Researcher: A tryptophan on one of the target's helices sits beside the binder's second helix. The target is a DUF309 domain-containing protein from Rhizobiaceae.

Target sequence: MRSKPVSETARAQAAYRAAYEWPLPPEPYLPGLTKRPDSSDDVHRVAALAPDPTDPNAWRENAAYLAGFRLYNAGFGWEAHEVWEPVWMHAPPHGAERYLLQGLIQLANARLKFAMKRDRAGGRLVGIAAGLLELADYAARGEDVMGVDLPTLLGDTRLASDMPGRTPELHYNA

Starting minibinder: DDRLEALLRNPILLFEALLGAGNPEVVQEIARYLKERDEDVYEQFADAIEQGDKSEAIDIVLDFMERQQ

A model of the two together, with the target as the first chain:
């Protein structure tokens, strides 16, 4: 048996468990409104798993990247930002992956601001995210980036920017 | 300074400056710029940084720069 295909599957399964198989925090962190999470909690532990450098071809094996989708879709915008931030920092500069990751972070920030009843700030962040996703899509020439269908996400983000308090749901093609 | 103000008006550059290379001198430079012009804005910015609300820190700067125009 070739070890590479089996090793990739095993690493992807381990990353999924690391991203999904722990209890979500009891509530999202809303700065100034809730208690700031302990820097030793599961979210920060998972963020620390982010590889350096970020390998965009091995995104299925990146627990921090996967956890960001879980956290974002569950309403944990601040926490999604926290796990995605090292993934973004470790990504190659000036490329589709860097633009995508910042766009995802800004959507997480928008969701955070809407949860804090800061609709104007949230709306601005959705608009910034749409611009970043457009840059990512242009740089990727319409190809998927790290499992994300950029044309679909860009379209959803643009629609959301026209609706008060709206953010897109996020998906990756597992 | 014109270079600093151009950075503070660009959301992508501001995000990179505050969160990217982790250069504390840039954060201090932004804080000093704000404090010299509006103490209340500076205090809001410093509080956002302390609370780990990075998106709020960015929003505070962008709002302030829009008002300067």
């Amino acid at each position: 048996m070739r070890s590479k295909p089996v090793s990739e599957t095993a690493r992807a399964q381990a990353a999924y468990r690391a991203a999904y198989e722990w209890p979500l925090p009891p509530e999202p962190y809303l700065p100034g409104l809730t208690k700031r999470p302990d820097s030793s909690d599961d979210v920060h532990r998972v963020a620390a798993l982010a590889p350096d450098p970020t390998d965009p071809n091995a995104w299925r094996e990146n627990a921090a990247y996967l956890a960001g989708f879980r956290l974002y879709n569950a309403g944990f915008g601040w926490e999604a930002h926290e796990v995605w931030e090292p993934v973004w920092m470790h990504a190659p500069p000036h490329g589709a992956e860097r633009y995508l990751l910042q766009g995802l972070i800004q959507l997480a920030n928008a969701r955070l601001k809407f949860a804090m009843k800061r609709d104007r700030a949230g709306g601005r962040l959705v608009g910034i995210a749409a611009g970043l996703l457009e840059l990512a899509d242009y740089a990727a020439r319409g190809e998927d980036v790290m499992g994300v269908d950029l044309p679909t996400l860009l379209g959803d983000t643009r629609l959301a920017s026209d609706m008060p308090g709206r953010t897109p749901e996020l998906h990756y093609n597992a | 300074d014109d270079r600093l103000e151009a950075l503070l008006r660009n959301p992508i550059l501001l995000f990179e400056a505050l969160l990217g290379a982790g250069n504390p001198e840039v954060v201090q430079e932004i804080a000093r710029y704000l404090k010299e012009r509006d103490e209340d804005v500076y205090e809001q910015f410093a509080d956002a940084i302390e609370q780990g609300d990075k998106s709020e820190a960015i929003d505070i700067v962008l709002d302030f720069m829009e008002r300067q125009q």

Modeller: That is W88, which the binder's F15, E16 and L19 lie against, while the binder's acidic fifth helix faces the target's K113, R118 and R124. All structures and binding effects here are computed, not measured.

Researcher: Consider F15Y with I58Y. Does the pair raise, lower or preserve binding?

Modeller: It raises predicted binding, so both swaps carry forward. In the second helix, Y15 keeps phenylalanine's contact with the target's W88, Q102 and I105 and adds a hydrogen bond to H81. In the fifth, I58 had no lasting partner, whereas Y58 hydrogen-bonds to the target's Q106. Either hydroxyl may help, though the binder also repositions.

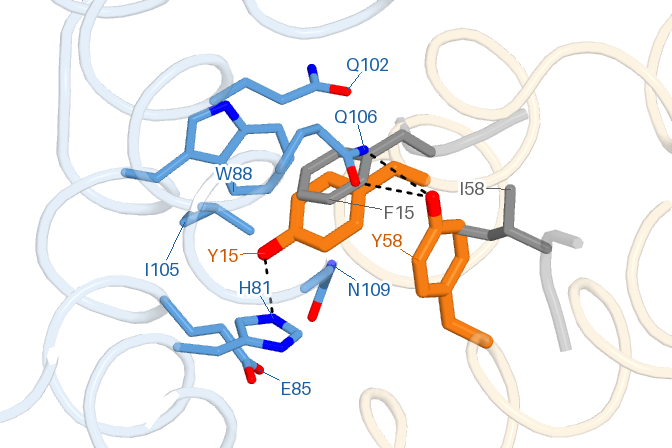
F15Y and I58Y, old side chains gray and new orange, with the target's H81, W88 and Q106 in blue. The close-ups each come from a single predicted structure, whose polar contacts are dashed; the text goes by what most predictions agree on, which may be fewer bonds.

Researcher: Comment on whether R9N with D53E favours binding.

Modeller: The prediction favours it, making this the best design so far. In the binder's loop, E53 keeps aspartate's salt bridge to the target's R36 and, being longer, also reaches Y29 and P31. N9, in the first helix, loses a backbone hydrogen bond to the target's R124. Reach is a plausible explanation, but neither swap is isolated.

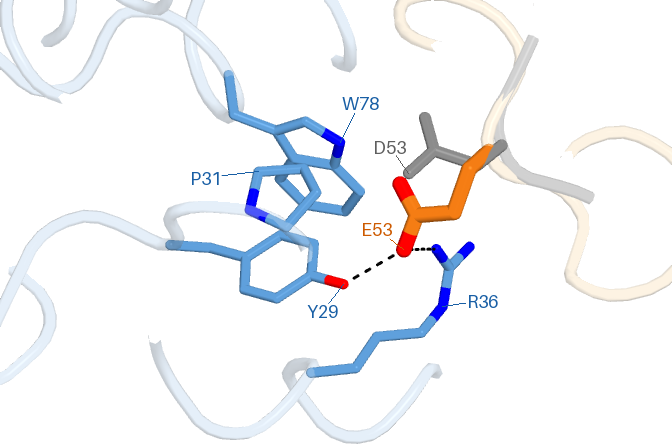
D53E near the target's Y29, P31 and R36.

Researcher: Would the I12E, E53D variant bind weaker or stronger than the best design so far?

Modeller: Much weaker, by prediction. D53 holds the target's R36 but lets go of Y29 and P31. E12 still touches the target's L132, but puts a charge where isoleucine offered a hydrophobic match.

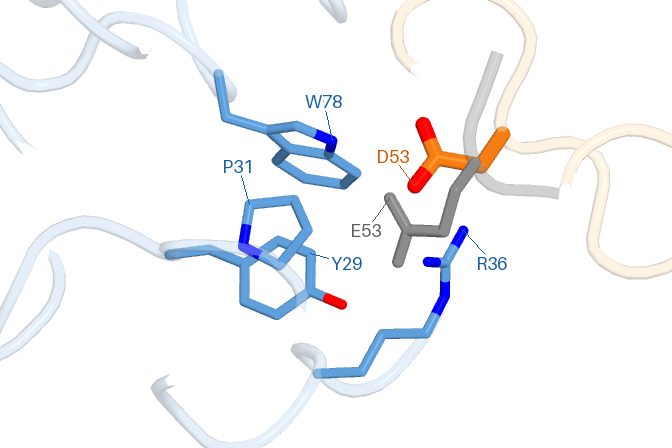
E53D near the target's Y29, P31 and R36.

Researcher: What does I12Q with G20I do to binding?

Modeller: It lowers predicted binding sharply. Polar Q12 leaves the target's L132 for Y99 and Q102. I20 finds no stable partner where the loop glycine grazed the target's W88 and M89, and the binder's E16 loses its salt bridge to R98.

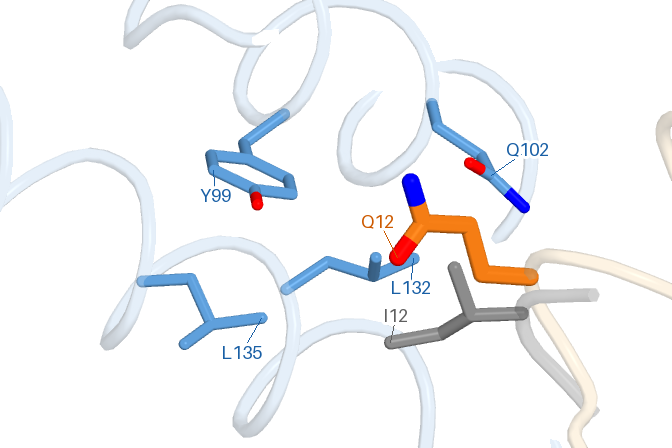
I12Q among the target's Y99, Q102 and L132.

Researcher: Is E16D with G52P favourable?

Modeller: It is strongly disfavoured in the prediction. D16 seems too short to keep glutamate's hold on the target's R98 and W88. In the loop, P52 loses glycine's backbone hydrogen bond to the target's R36, and the binder settles differently.

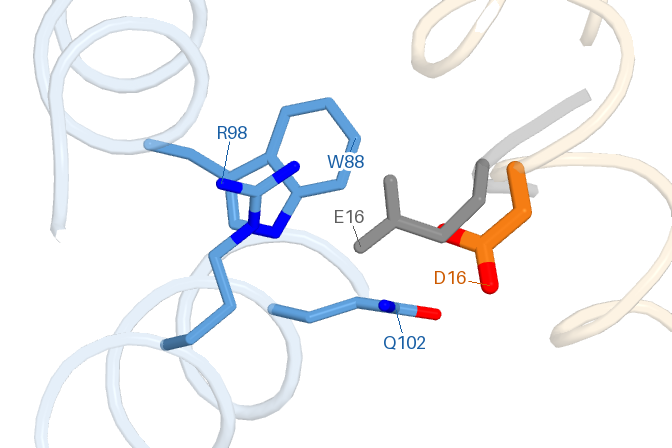
E16D beside the target's W88 and R98.

Researcher: Would E56L bind weaker or stronger?

Modeller: Far weaker, the prediction says. The fifth helix's E56 rests against the target's P31 and pairs with K113 and R118. Leucine only brushes P31 and R36. This lone swap suggests that those basic residues need an acidic partner here.

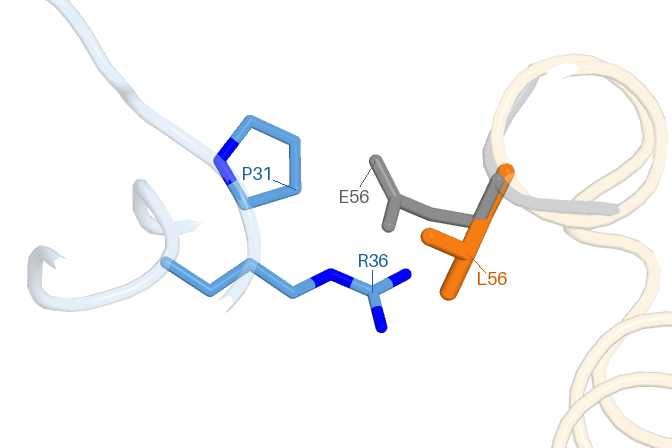
E56L near the target's P31 and R36.

Researcher: Consider E53G with D59E. Is binding preserved?

Modeller: It is predicted to fall. G53 gives up the target's Y29, P31 and R36. In the fifth helix, E59 trades aspartate's salt bridges with the target's R118 and R124 for one with K113, and contacts W78, N109 and L112. The binder moves, and its E56 loses its salt bridges too.

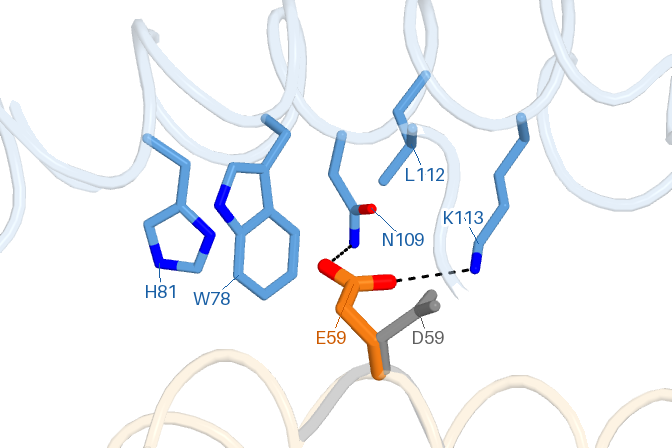
D59E among the target's W78, N109, L112 and K113.

Researcher: Comment on I12S with K54E.

Modeller: The pair heavily disfavours predicted binding. The binder has no reliable placement, so new contacts cannot be read. Serine removes much of the hydrophobic surface that met the target's L132, and K54E reverses a fifth-helix charge that had no regular partner. Either could matter.

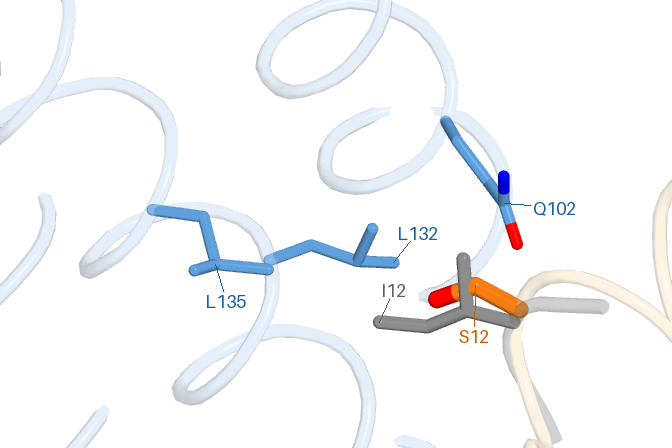
I12S overlaid on the earlier pose, near the target's L132.

Researcher: Would I12L with K54H be weaker or stronger?

Modeller: Much weaker, as modelled. Leucine is as hydrophobic as isoleucine but only skims the target's L132, Y99 and Q102, so shape may count. H54, like the lysine, makes no lasting contact.

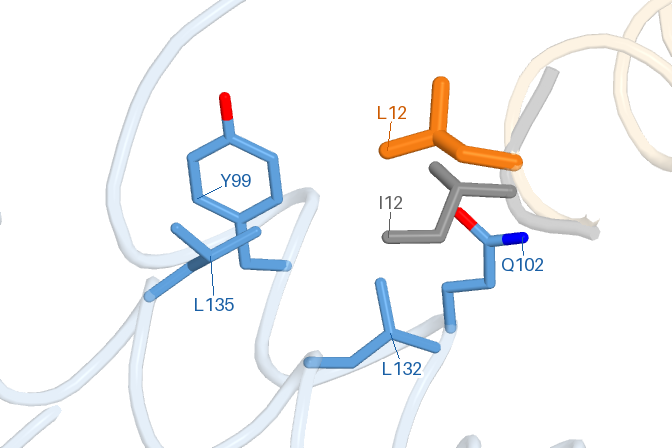
I12L near the target's Y99, Q102 and L132.

Researcher: Does S55A with E56D raise or lower binding?

Modeller: It lowers predicted binding. In the fifth helix, A55 cannot make serine's hydrogen bond to the target's N109. The shorter D56 pairs with the target's R36 in place of K113 and R118, and the repositioned binder loses its hold on Y29 and P31.

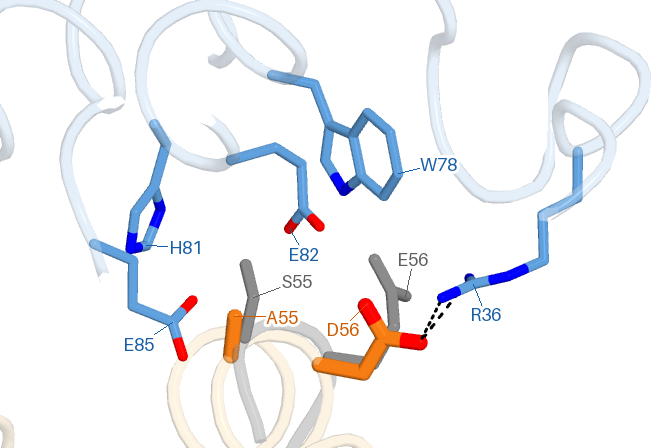
S55A and E56D near the target's R36, H81 and E85.

Researcher: Does I12V with L62T favour binding?

Modeller: The prediction strongly disfavours it. The smaller V12 still meets the target's L132. In the fifth helix, L62 lay along the target's R124, whereas polar T62 hydrogen-bonds to K113. The binder shifts and its E53 leaves Y29 and P31, so the cost may be spread across the interface.

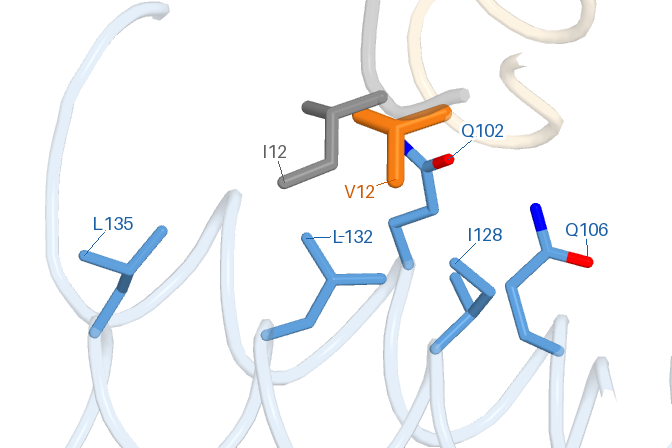
I12V near the target's I128 and L132.

Researcher: Would the I12Y, E56D variant be weaker or stronger?

Modeller: Weaker, most likely, on the prediction. Y12 spreads beyond the target's L132 to I128, G131 and L135, but D56 keeps only K113, dropping R118 and P31. The shorter acid may be the cost, leaving tyrosine's own effect unknown.

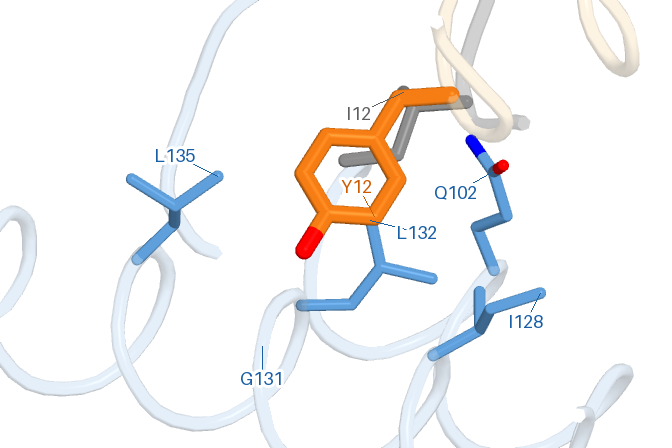
I12Y against the target's I128, G131, L132 and L135.

Researcher: Consider E16K. What happens to binding?

Modeller: It drops steeply in the prediction. Lysine loses the salt bridge to the target's R98 and scarcely meets W88. This lone swap supports the inference from E16D that the spot wants both negative charge and glutamate's length.

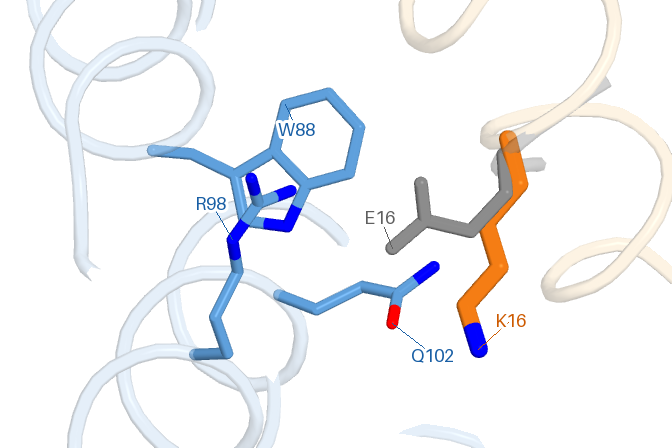
E16K beside the target's W88 and R98.

Researcher: Comment on whether E53H with E66D favours or disfavours binding.

Modeller: It does neither in the prediction, and the best design so far stays. H53 hydrogen-bonds to the target's R36 but leaves Y29 and P31. Late in the fifth helix, D66 keeps the target's R120 and exchanges R124 for R118. The binder moves, and new contacts from its N9 and P11 to R124 may offset the losses.

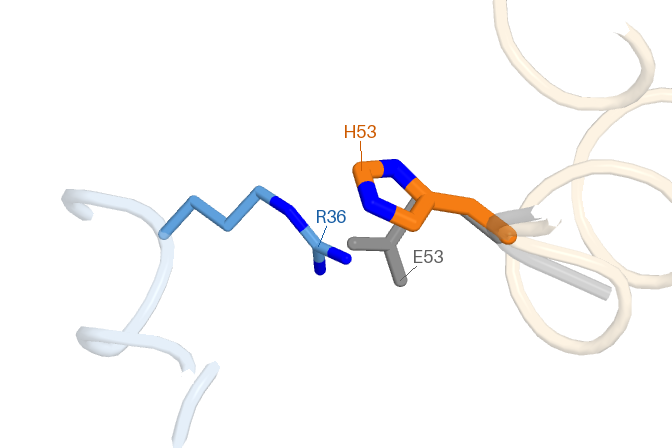
E53H beside the target's R36.

Researcher: Would L19E with Y58I bind weaker or stronger?

Modeller: Far weaker, as computed. L19 only grazed the target. E19 contacts the target's H81 and W88 but sits near E85, where like charges probably repel. I58 also gives up tyrosine's contact with the target's Q106.

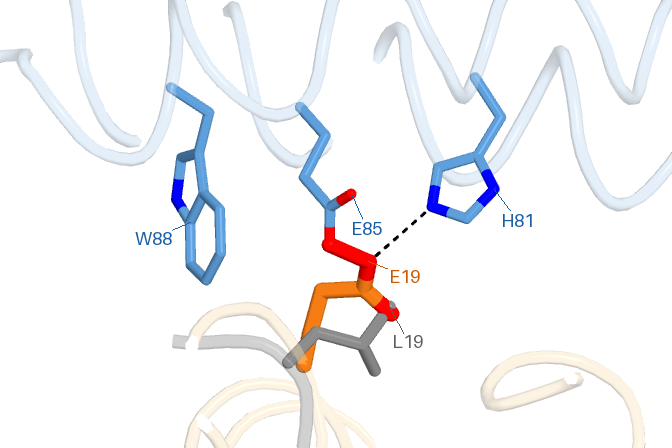
L19E among the target's H81, E85 and W88.

Researcher: Does L19H raise, lower or preserve binding?

Modeller: It raises predicted binding and becomes the best design so far. Histidine sits against the target's W88, and the binder's Y15 gains contact with H81. Firmer contact with the tryptophan, without an acid beside E85, probably helps.

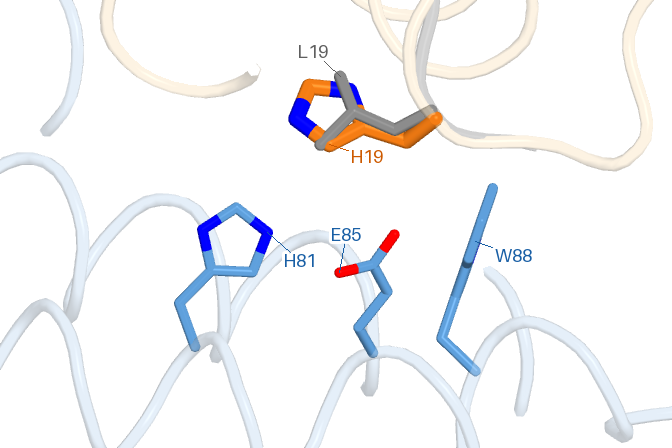
L19H among the target's H81, E85 and W88.

Researcher: Is H19A with S55L favourable or unfavourable?

Modeller: Favourable, by prediction, so both swaps are kept. A19 still touches the target's W88, suggesting that a ring is unnecessary. L55 trades serine's hydrogen bond for packing against the target's H81 and N109, and the binder's L62 gains I128. This comes despite Y15 and Y58 losing their hydrogen bonds to H81 and Q106, and neither swap can be credited alone.

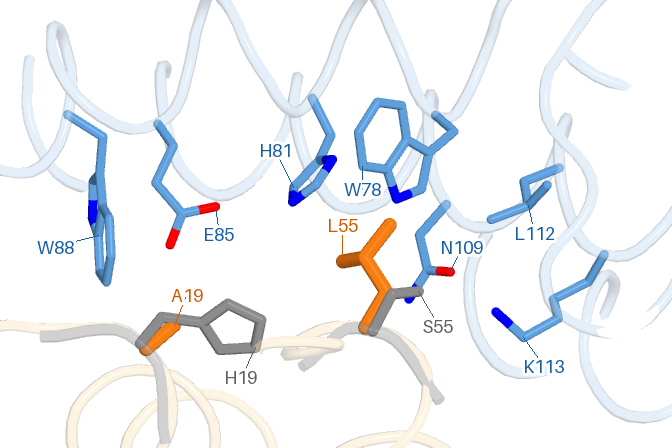
H19A and S55L with the target's H81, W88 and N109.

Researcher: Which design is best overall?

Modeller: That variant, which has a confidently modelled interface and far better predicted binding than the start. It carries R9N, F15Y, L19A, D53E, S55L and I58Y.

Final sequence: DDRLEALLNNPILLYEALAGAGNPEVVQEIARYLKERDEDVYEQFADAIEQGEKLEAYDIVLDFMERQQ

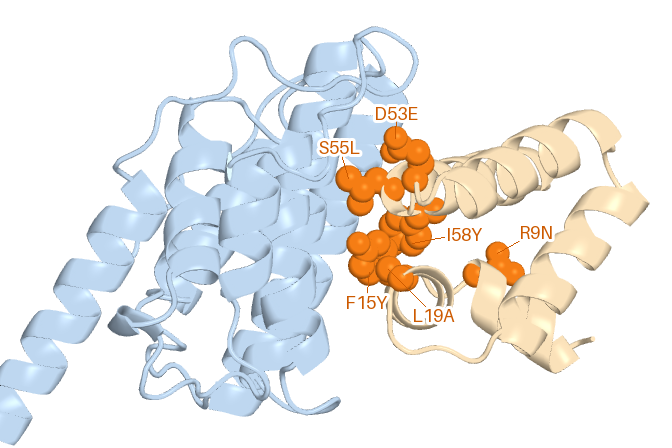
The final complex, target pale blue and binder pale orange, with side chains changed from the start as orange spheres.

Researcher: What does this target want from a binder?

Modeller: In the binder's second helix, the predictions favour Y15, E16 and an uncharged alanine or histidine at 19 around the target's W88, with E16 reaching R98. They favour I12 against the target's L132, although every replacement came with another swap.

In the loop, they favour E53 spanning the target's Y29, P31 and R36, with histidine tolerated alongside E66D. In the fifth helix, they favour E56 for the target's K113 and R118, with D59, D63 and E66 along the basic patch around R124. L55, Y58 and L62 supply packing there.

They most clearly argue against removing the negative charge at binder positions 16 or 56. From paired swaps, they also caution against shortening those glutamates, emptying position 53, or placing an acid at 19 beside the target's E85.